# Tuning a nanobody against a VOC domain-containing protein

The target is a VOC domain-containing protein from Alphaproteobacteria: MHLRLELFVDDVPRSLAFYVDVLGFAVAAEGEGDYVQLHRGAAVLSLNRREGLPDDHPVQAAPGIPLGKGIEIVLQVDDIVRLHESVRASGWPLAAPLMRRPWDCADFRLVDPDGYYLRLTD

The starting nanobody, numbered sequentially along its chain: DVQLVESGGGLVNPGGSLRLSCAASGRTFSDLAMGWFRQAPGKEREFVVAIYADGGTSDAVSLEGRFTISRDNAKNTVYLQINSLRPEDTAVYYCASVEDRPGYEVDLERDFDYWGQGTLVTVSS

The two are predicted to dock like this:
Amino acid sequence: MHLRLELFVDDVPRSLAFYVDVLGFAVAAEGEGDYVQLHRGAAVLSLNRREGLPDDHPVQAAPGIPLGKGIEIVLQVDDIVRLHESVRASGWPLAAPLMRRPWDCADFRLVDPDGYYLRLTD
Amino acid sequence: DVQLVESGGGLVNPGGSLRLSCAASGRTFSDLAMGWFRQAPGKEREFVVAIYADGGTSDAVSLEGRFTISRDNAKNTVYLQINSLRPEDTAVYYCASVEDRPGYEVDLERDFDYWGQGTLVTVSS
Repeated sequence: MHLRLELFVDDVPRSLAFYVDVLGFAVAAEGEGDYVQLHRGAAVLSLNRREGLPDDHPVQAAPGIPLGKGIEIVLQVDDIVRLHESVRASGWPLAAPLMRRPWDCADFRLVDPDGYYLRLTD
Repeated sequence: DVQLVESGGGLVNPGGSLRLSCAASGRTFSDLAMGWFRQAPGKEREFVVAIYADGGTSDAVSLEGRFTISRDNAKNTVYLQINSLRPEDTAVYYCASVEDRPGYEVDLERDFDYWGQGTLVTVSS
């Protein structure tokens, strides 16, 4: 069994720029409309336009209310220090600094353009 | 409610060491996660280090391991040992606390409920 996530976003080109330019994902496939599938290593994400969801769709909320609450997207990486420096160089703000944890890992936090919460960890 | 009182700040020379203390009262200390933050002039308050009720610690990687937290549950006190002091370490240092929630990290000032008044550390240039 493999996991993929589909993120519903307000502006697919904006989100694409974040995941490609800030986090180094690559485009794996483009679908109809604005649908885009991205990957980096084993991590697979899709972006799709939020406004295409019906109002009663289980993941939809009222306009202006952020989606994806109740989840944290954890991306495990081989070289957290290098990724952290690359993100810093991009100018994207950190939601939390790079911290050493009691369980012998390090992590930092990002918020994507739509409010999806990410933890980058080694 | 928890009351926190920091002490031990002062003027120090570069390369020196300093130990700050934070005395806590008003709640069972052994159930608290404790943290240290600092705020340099003109900057936002930033996380330094935290200690959980079980003794596990988190620290900001940018501080290069120069800051060590410890706790003495018998004295209801948490300590911050600062080594290899640099002029950029000049700041007001704040003790903070929150009820420890196993499985939840403390990273940011919004994670903490109670704060001390701060103690000033000045490192001569």

All structures here are computed, so every effect on binding is a prediction, not a measurement.

## 1. S58T, D59E and E105Q

This mutant is a poorer predicted binder than the starting nanobody, our first template. In CDR2, Thr58 gains a hydrogen bond to the backbone of target Arg100, while Glu59 keeps the salt bridge to that arginine. In CDR3, neutral Gln105 gives up the salt bridges Glu105 made with target Arg109 and Arg119. The pose also shifts, and no single substitution can be blamed.

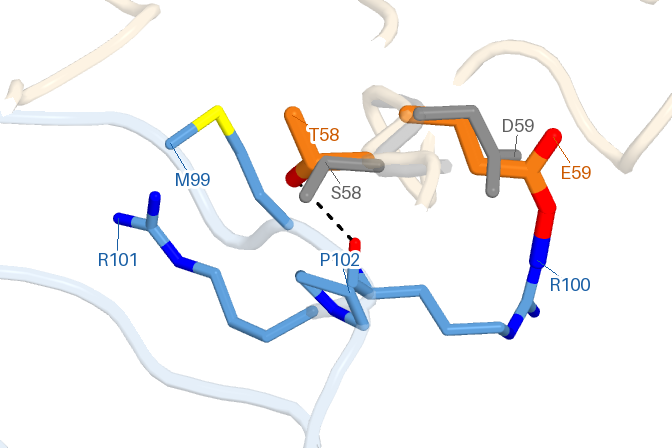
D59E and S58T near target Arg100 and Arg101, with old side chains gray, new ones orange and target residues blue. The close-ups each come from a single predicted structure, whose polar contacts are dashed; some don't hold up in repeat predictions, and the text doesn't count them.

## 2. T57G, S58F and D107E

Together these give a better predicted binder, which becomes the template. Ser58 only grazed the target, whereas Phe58 rests against target Met99 and Arg101, whose long side chains suit an aromatic ring. Glu107 trades contacts with those two residues for a hydrogen bond to target Tyr117 and keeps the salt bridge to Arg109, though it sits near the like-charged Glu72. Gly57 remains peripheral. This mutant cannot tell us how to divide the credit.

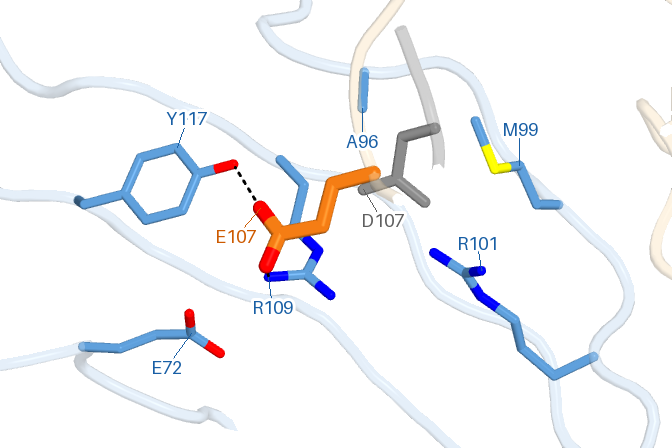
D107E among target Glu72, Arg101, Arg109 and Tyr117.

## 3. D59S, E105K and V106L

The result is a much poorer predicted binder, with no reliable placement on the target. In the template, Asp59 pairs with target Arg100, Glu105 pairs with Arg109 and Arg119, and Val106 makes a backbone hydrogen bond to Arg101. Removing one negative charge and reversing another plausibly suits this arginine-rich surface badly, though the effects are not separated.

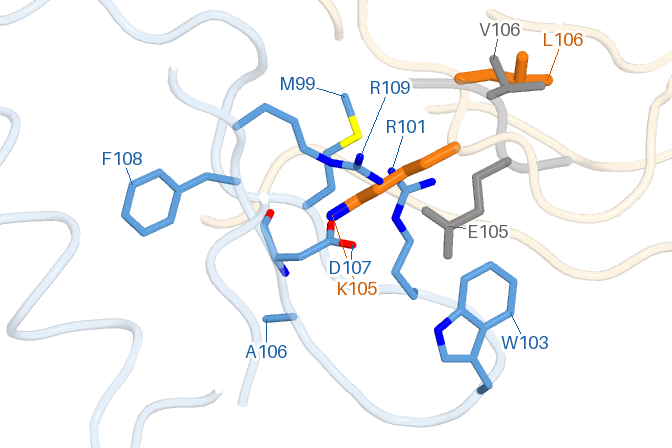
E105K and V106L laid onto the template's pose, near target Arg101, Trp103 and Arg109.

## 4. F58N

On its own, F58N makes a much poorer predicted binder, and the complex can no longer be modelled with confidence. Small, polar asparagine probably cannot replace the ring lying against target Met99 and Arg101. The starting design did dock with serine here, so the reliance on phenylalanine may depend on the rest of this template.

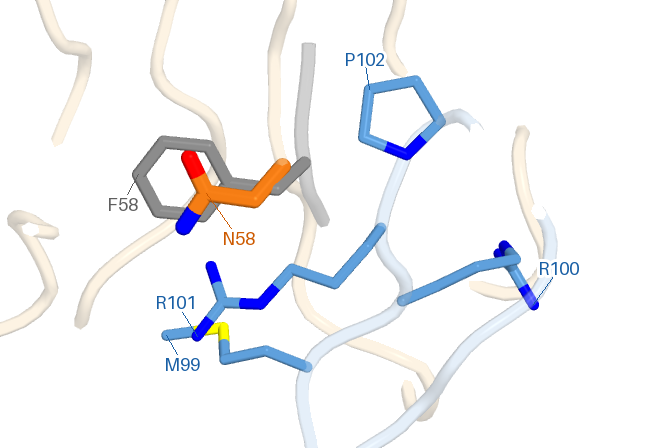
F58N beside target Met99 and Arg101.

## 5. Y52N

The Y52N mutant is a poorer predicted binder. Tyr52, in CDR2, hydrogen-bonds to target Arg101 and lies against Pro102 and Trp103, while asparagine only brushes Pro102. The binder's Glu105 also loses its salt bridge to target Arg119. Proline and tryptophan are good partners for an aromatic ring, and a short amide likely offers them too little surface.

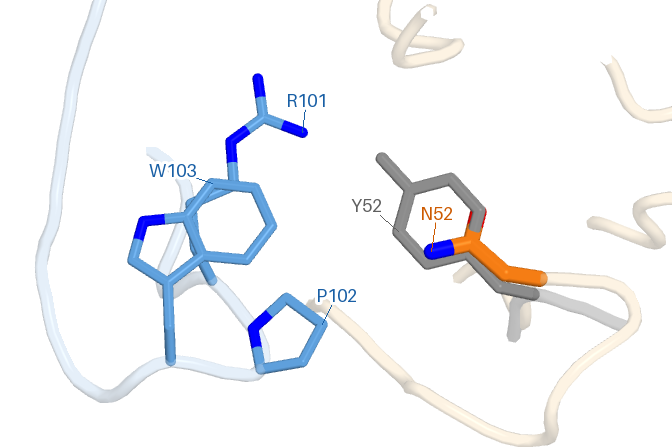
Y52N next to target Arg101, Pro102 and Trp103.

## 6. V106W

Tryptophan at this CDR3 position yields a poorer predicted binder. It finds no lasting contact, and the backbone hydrogen bond to target Arg101 passes from binder residue 106 to Glu105. Meanwhile, the binder's Glu107 loses target Tyr117, and framework Phe47 loses target Pro97. The bulk seems to rearrange the loop without adding useful packing.

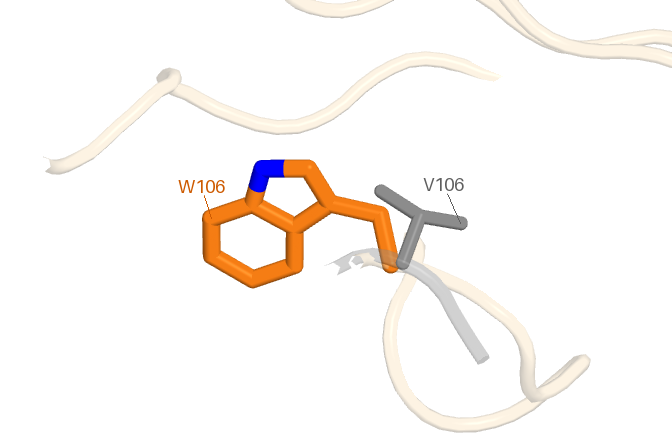
V106W, with no target residue close enough to be drawn.

## 7. F58D

Here we get a much poorer predicted binder, with no trustworthy pose. An acid might seem a natural partner for target Arg101, but Phe58 packs against both that residue and Met99. The position appears to need nonpolar surface more than complementary charge.

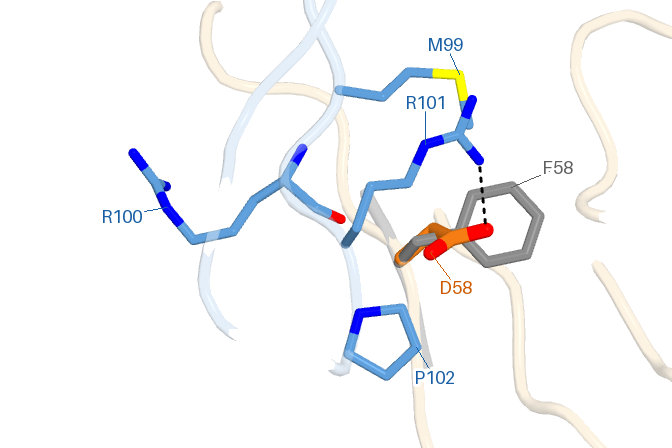
F58D beside target Met99 and Arg101.

## 8. Y52H

With histidine in place of Tyr52, the nanobody is a poorer predicted binder. Like asparagine, it makes only glancing contact with target Pro102 and gives up Arg101 and Trp103. Being aromatic is apparently not enough, and tyrosine's size and reach probably matter.

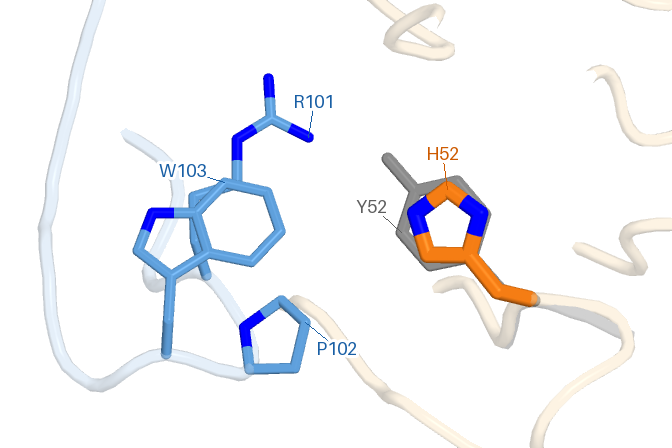
Y52H next to target Arg101, Pro102 and Trp103.

## 9. E107P

E107P produces a poorer predicted binder. Proline escapes the like charge of target Glu72, but it forfeits the salt bridge to Arg109 and the hydrogen bond to Tyr117. Its neighbors suffer too: binder Asp-to-Glu position 107 sits just after Glu105, which loses target Trp103, and Val106, which loses its backbone bond to Arg101. Proline's rigid backbone may thus add to the cost of the missing carboxylate.

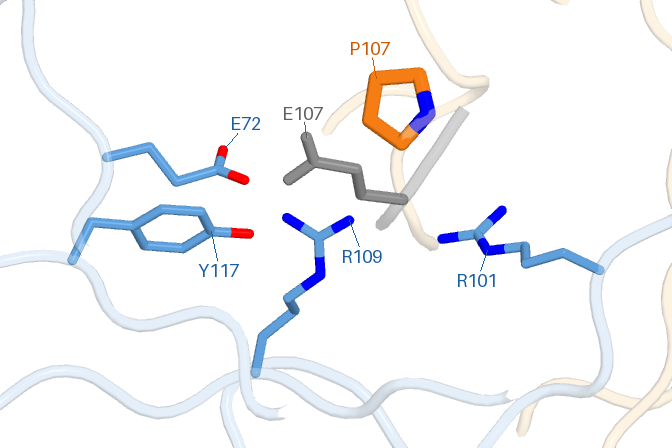
E107P among target Glu72, Arg109 and Tyr117.

## 10. G56D

This single CDR2 substitution gives a better predicted binder and is carried into the template. Gly56 hardly reached target Pro102, whereas aspartate packs against it. No new salt bridge appears, so the gain may come from added contact or a more favorable overall charge. Elsewhere, binder Leu108 moves from target Ala96 to Ala95, and Tyr52 slips off target Trp103.

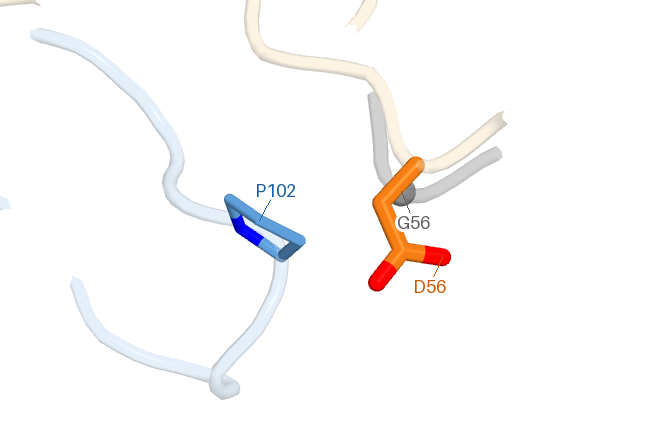
G56D beside target Pro102.

## 11. L108N

The mutant is about as good a predicted binder as the template, which keeps its leucine. Leu108, in CDR3, leans on target Ala95, and asparagine instead hydrogen-bonds to that residue's backbone. A modest nonpolar contact and a polar one seem interchangeable here.

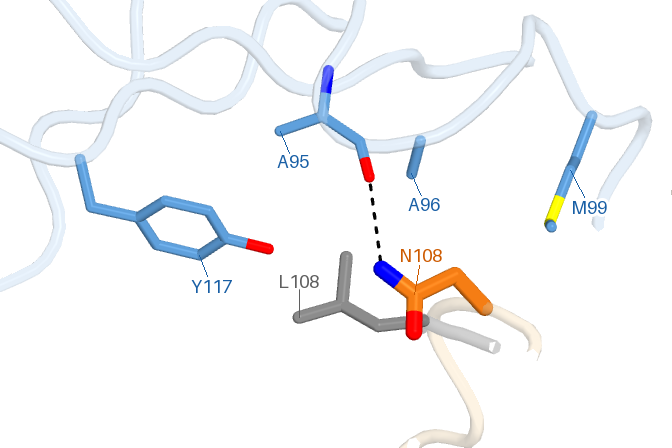
L108N near target Ala95 and Ala96.

## 12. Y52T, F58V and L108R

This trio makes a much poorer predicted binder. Thr52 loses tyrosine's contact with target Pro102, Val58 still touches Met99 and Arg101 with a smaller side chain, and Arg108 merely skims Ala95, Ala96 and Tyr117. Earlier substitutions make the loss of Tyr52 a reasonable suspect, but all three could contribute.

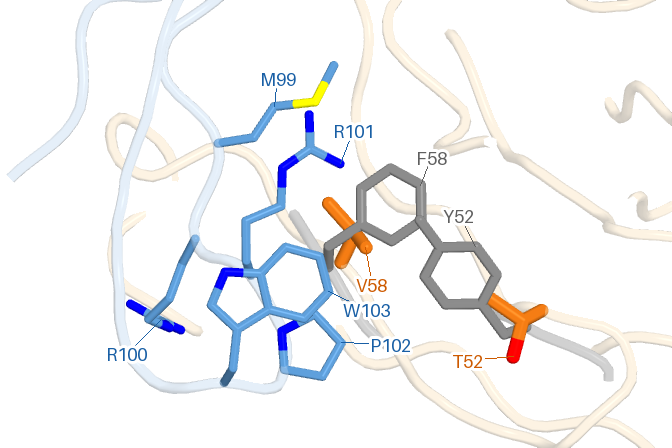
F58V and Y52T along target Met99, Arg101 and Pro102.

## 13. F58D

Repeated on the template that now carries Asp56, F58D again gives a much poorer predicted binder. No dependable pose emerges. The added contact with target Pro102 apparently cannot make up for removing the ring from Met99 and Arg101.

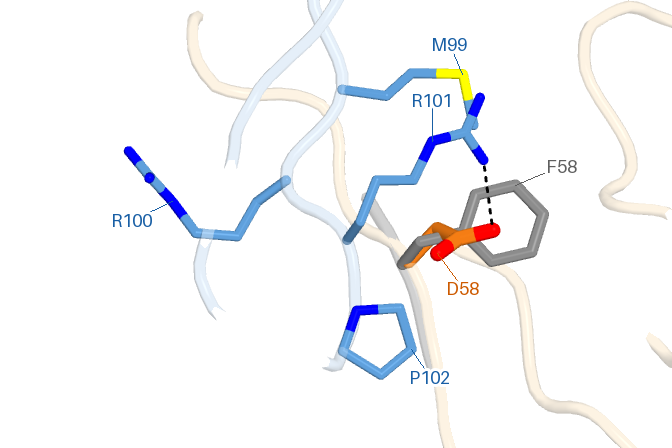
F58D near target Met99, Arg101 and Pro102.

## 14. F58I, D59I and E105D

The combination is a poorer predicted binder. Ile58 preserves contact with target Met99 and Arg101. Ile59 retains the backbone hydrogen bond to target Arg100 but cannot form a salt bridge, a role the binder's Glu64 picks up. The shorter Asp105 loses the salt bridge to target Arg109 and only brushes Arg101 and Trp103. Which change costs most is unresolved.

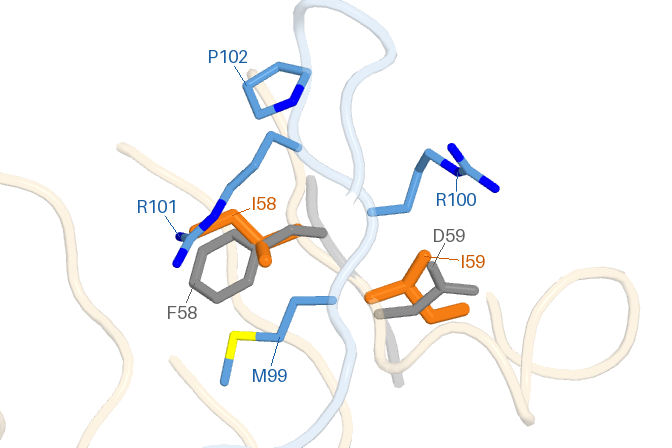
F58I and D59I beside target Met99, Arg100 and Arg101.

## 15. V98A, E105D and R110G

These CDR3 substitutions give a better predicted binder, and all three enter the template. Asp105 keeps the contact with target Trp103 and no longer crowds the like-charged target Asp107, but it loses the salt bridge to Arg109. Binder positions 98 and 110 make no stable contact before or after. The contacts therefore explain little. Eased repulsion, altered loop flexibility or the removal of a positive charge could each help.

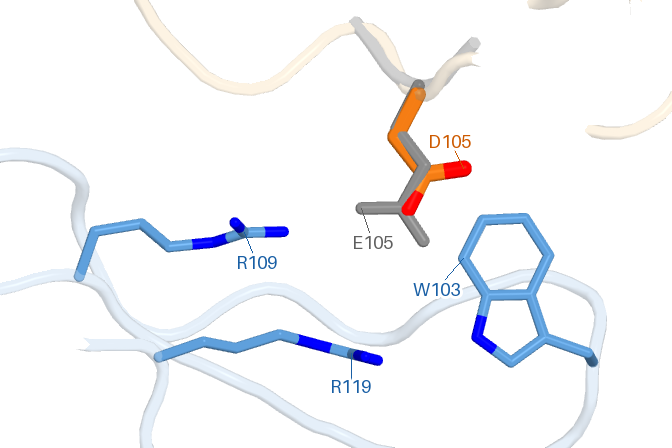
E105D near target Trp103, Arg109 and Arg119.

## 16. F58L, V106S and E107I

This mutant is a much poorer predicted binder. Leu58 touches target Arg101 but not Met99, and Ser106 has no settled partner. Ile107 takes over the backbone bond to target Arg101 while abandoning Arg109 and Tyr117. Binder Phe47 and Leu108 also lose their contacts with target Pro97 and Ala95, respectively. With both loops disturbed, the damage cannot be pinned on one substitution.

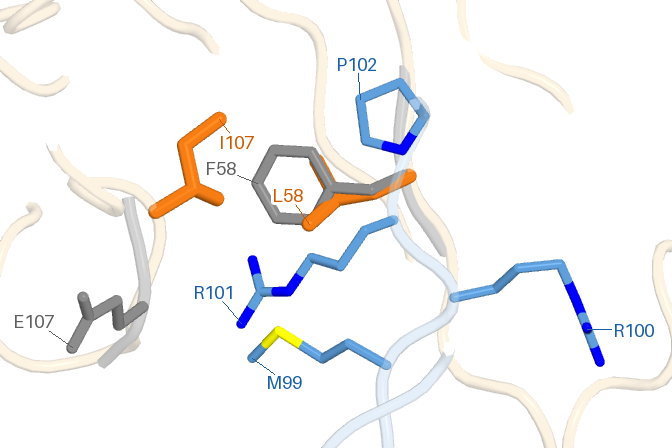
E107I and F58L, with the old binder laid onto the new pose and target Met99 to Pro102 drawn.

## 17. Y52D

Aspartate at position 52 leaves a much poorer predicted binder. Tyr52 lies against both target Pro102 and Trp103 in this template, and aspartate holds neither. The binder's Asp59 also loses its salt bridge to target Arg100. As with the other replacements here, a smaller side chain seems unable to cover this patch, and the negative charge does not compensate.

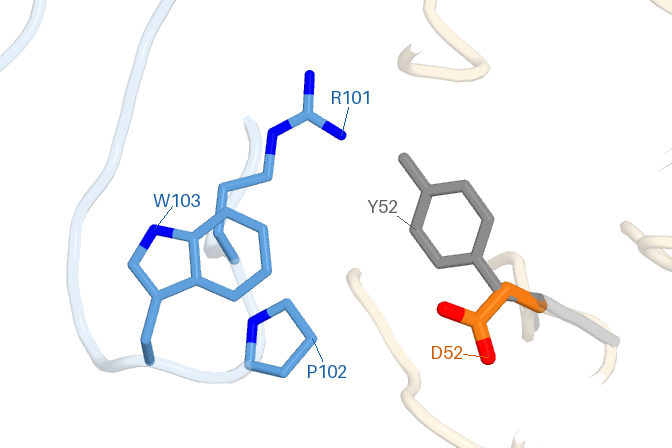
Y52D next to target Arg101, Pro102 and Trp103.

## What this target wants

The best design is mutant 15, a far better predicted binder than the starting nanobody, with a confidently modelled interface. It carries G56D, T57G, S58F, V98A, E105D, D107E and R110G.

Its sequence: DVQLVESGGGLVNPGGSLRLSCAASGRTFSDLAMGWFRQAPGKEREFVVAIYADGDGFDAVSLEGRFTISRDNAKNTVYLQINSLRPEDTAVYYCASAEDRPGYDVELEGDFDYWGQGTLVTVSS

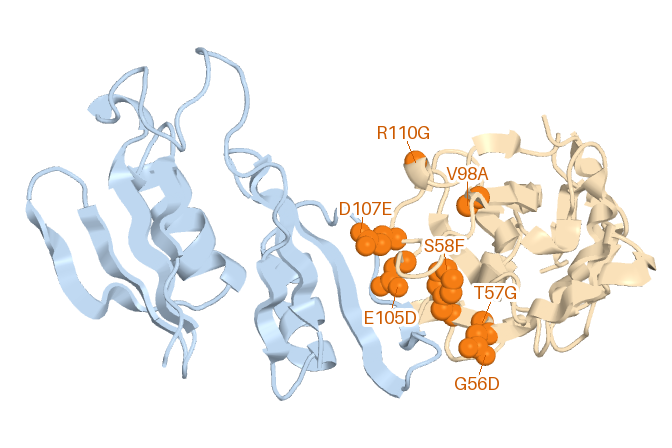
The whole final complex, with the target pale blue, the binder pale orange and side chains that differ from the start as orange spheres.

The predictions favor a binder that follows the target's stretch from Pro97 to Trp103. Large aromatic side chains matter most clearly: Phe58 against target Met99 and Arg101, and Tyr52 against Pro102 and Trp103. Aspartate is preferred over glycine at binder position 56, beside Pro102. Framework Phe47 and Val61, never varied, add nonpolar contact around target Met99, while the backbones of Val61, Asp59 and Val106 hydrogen-bond to target Leu98, Arg100 and Arg101, respectively.

Acidic residues are favored where they meet a suitable partner: binder Asp59 with target Arg100, and Glu107 with Arg109 and Tyr117. Position 105 can be an aspartate resting on target Trp103 without a salt bridge, although the evidence for 59 and 105 comes only from combined substitutions. Position 108 accepts leucine or asparagine.

The predictions argue against smaller polar or acidic replacements for Tyr52 and Phe58, tryptophan at 106 and proline at 107. On this arginine-rich surface, added negative charge is no substitute for aromatic packing.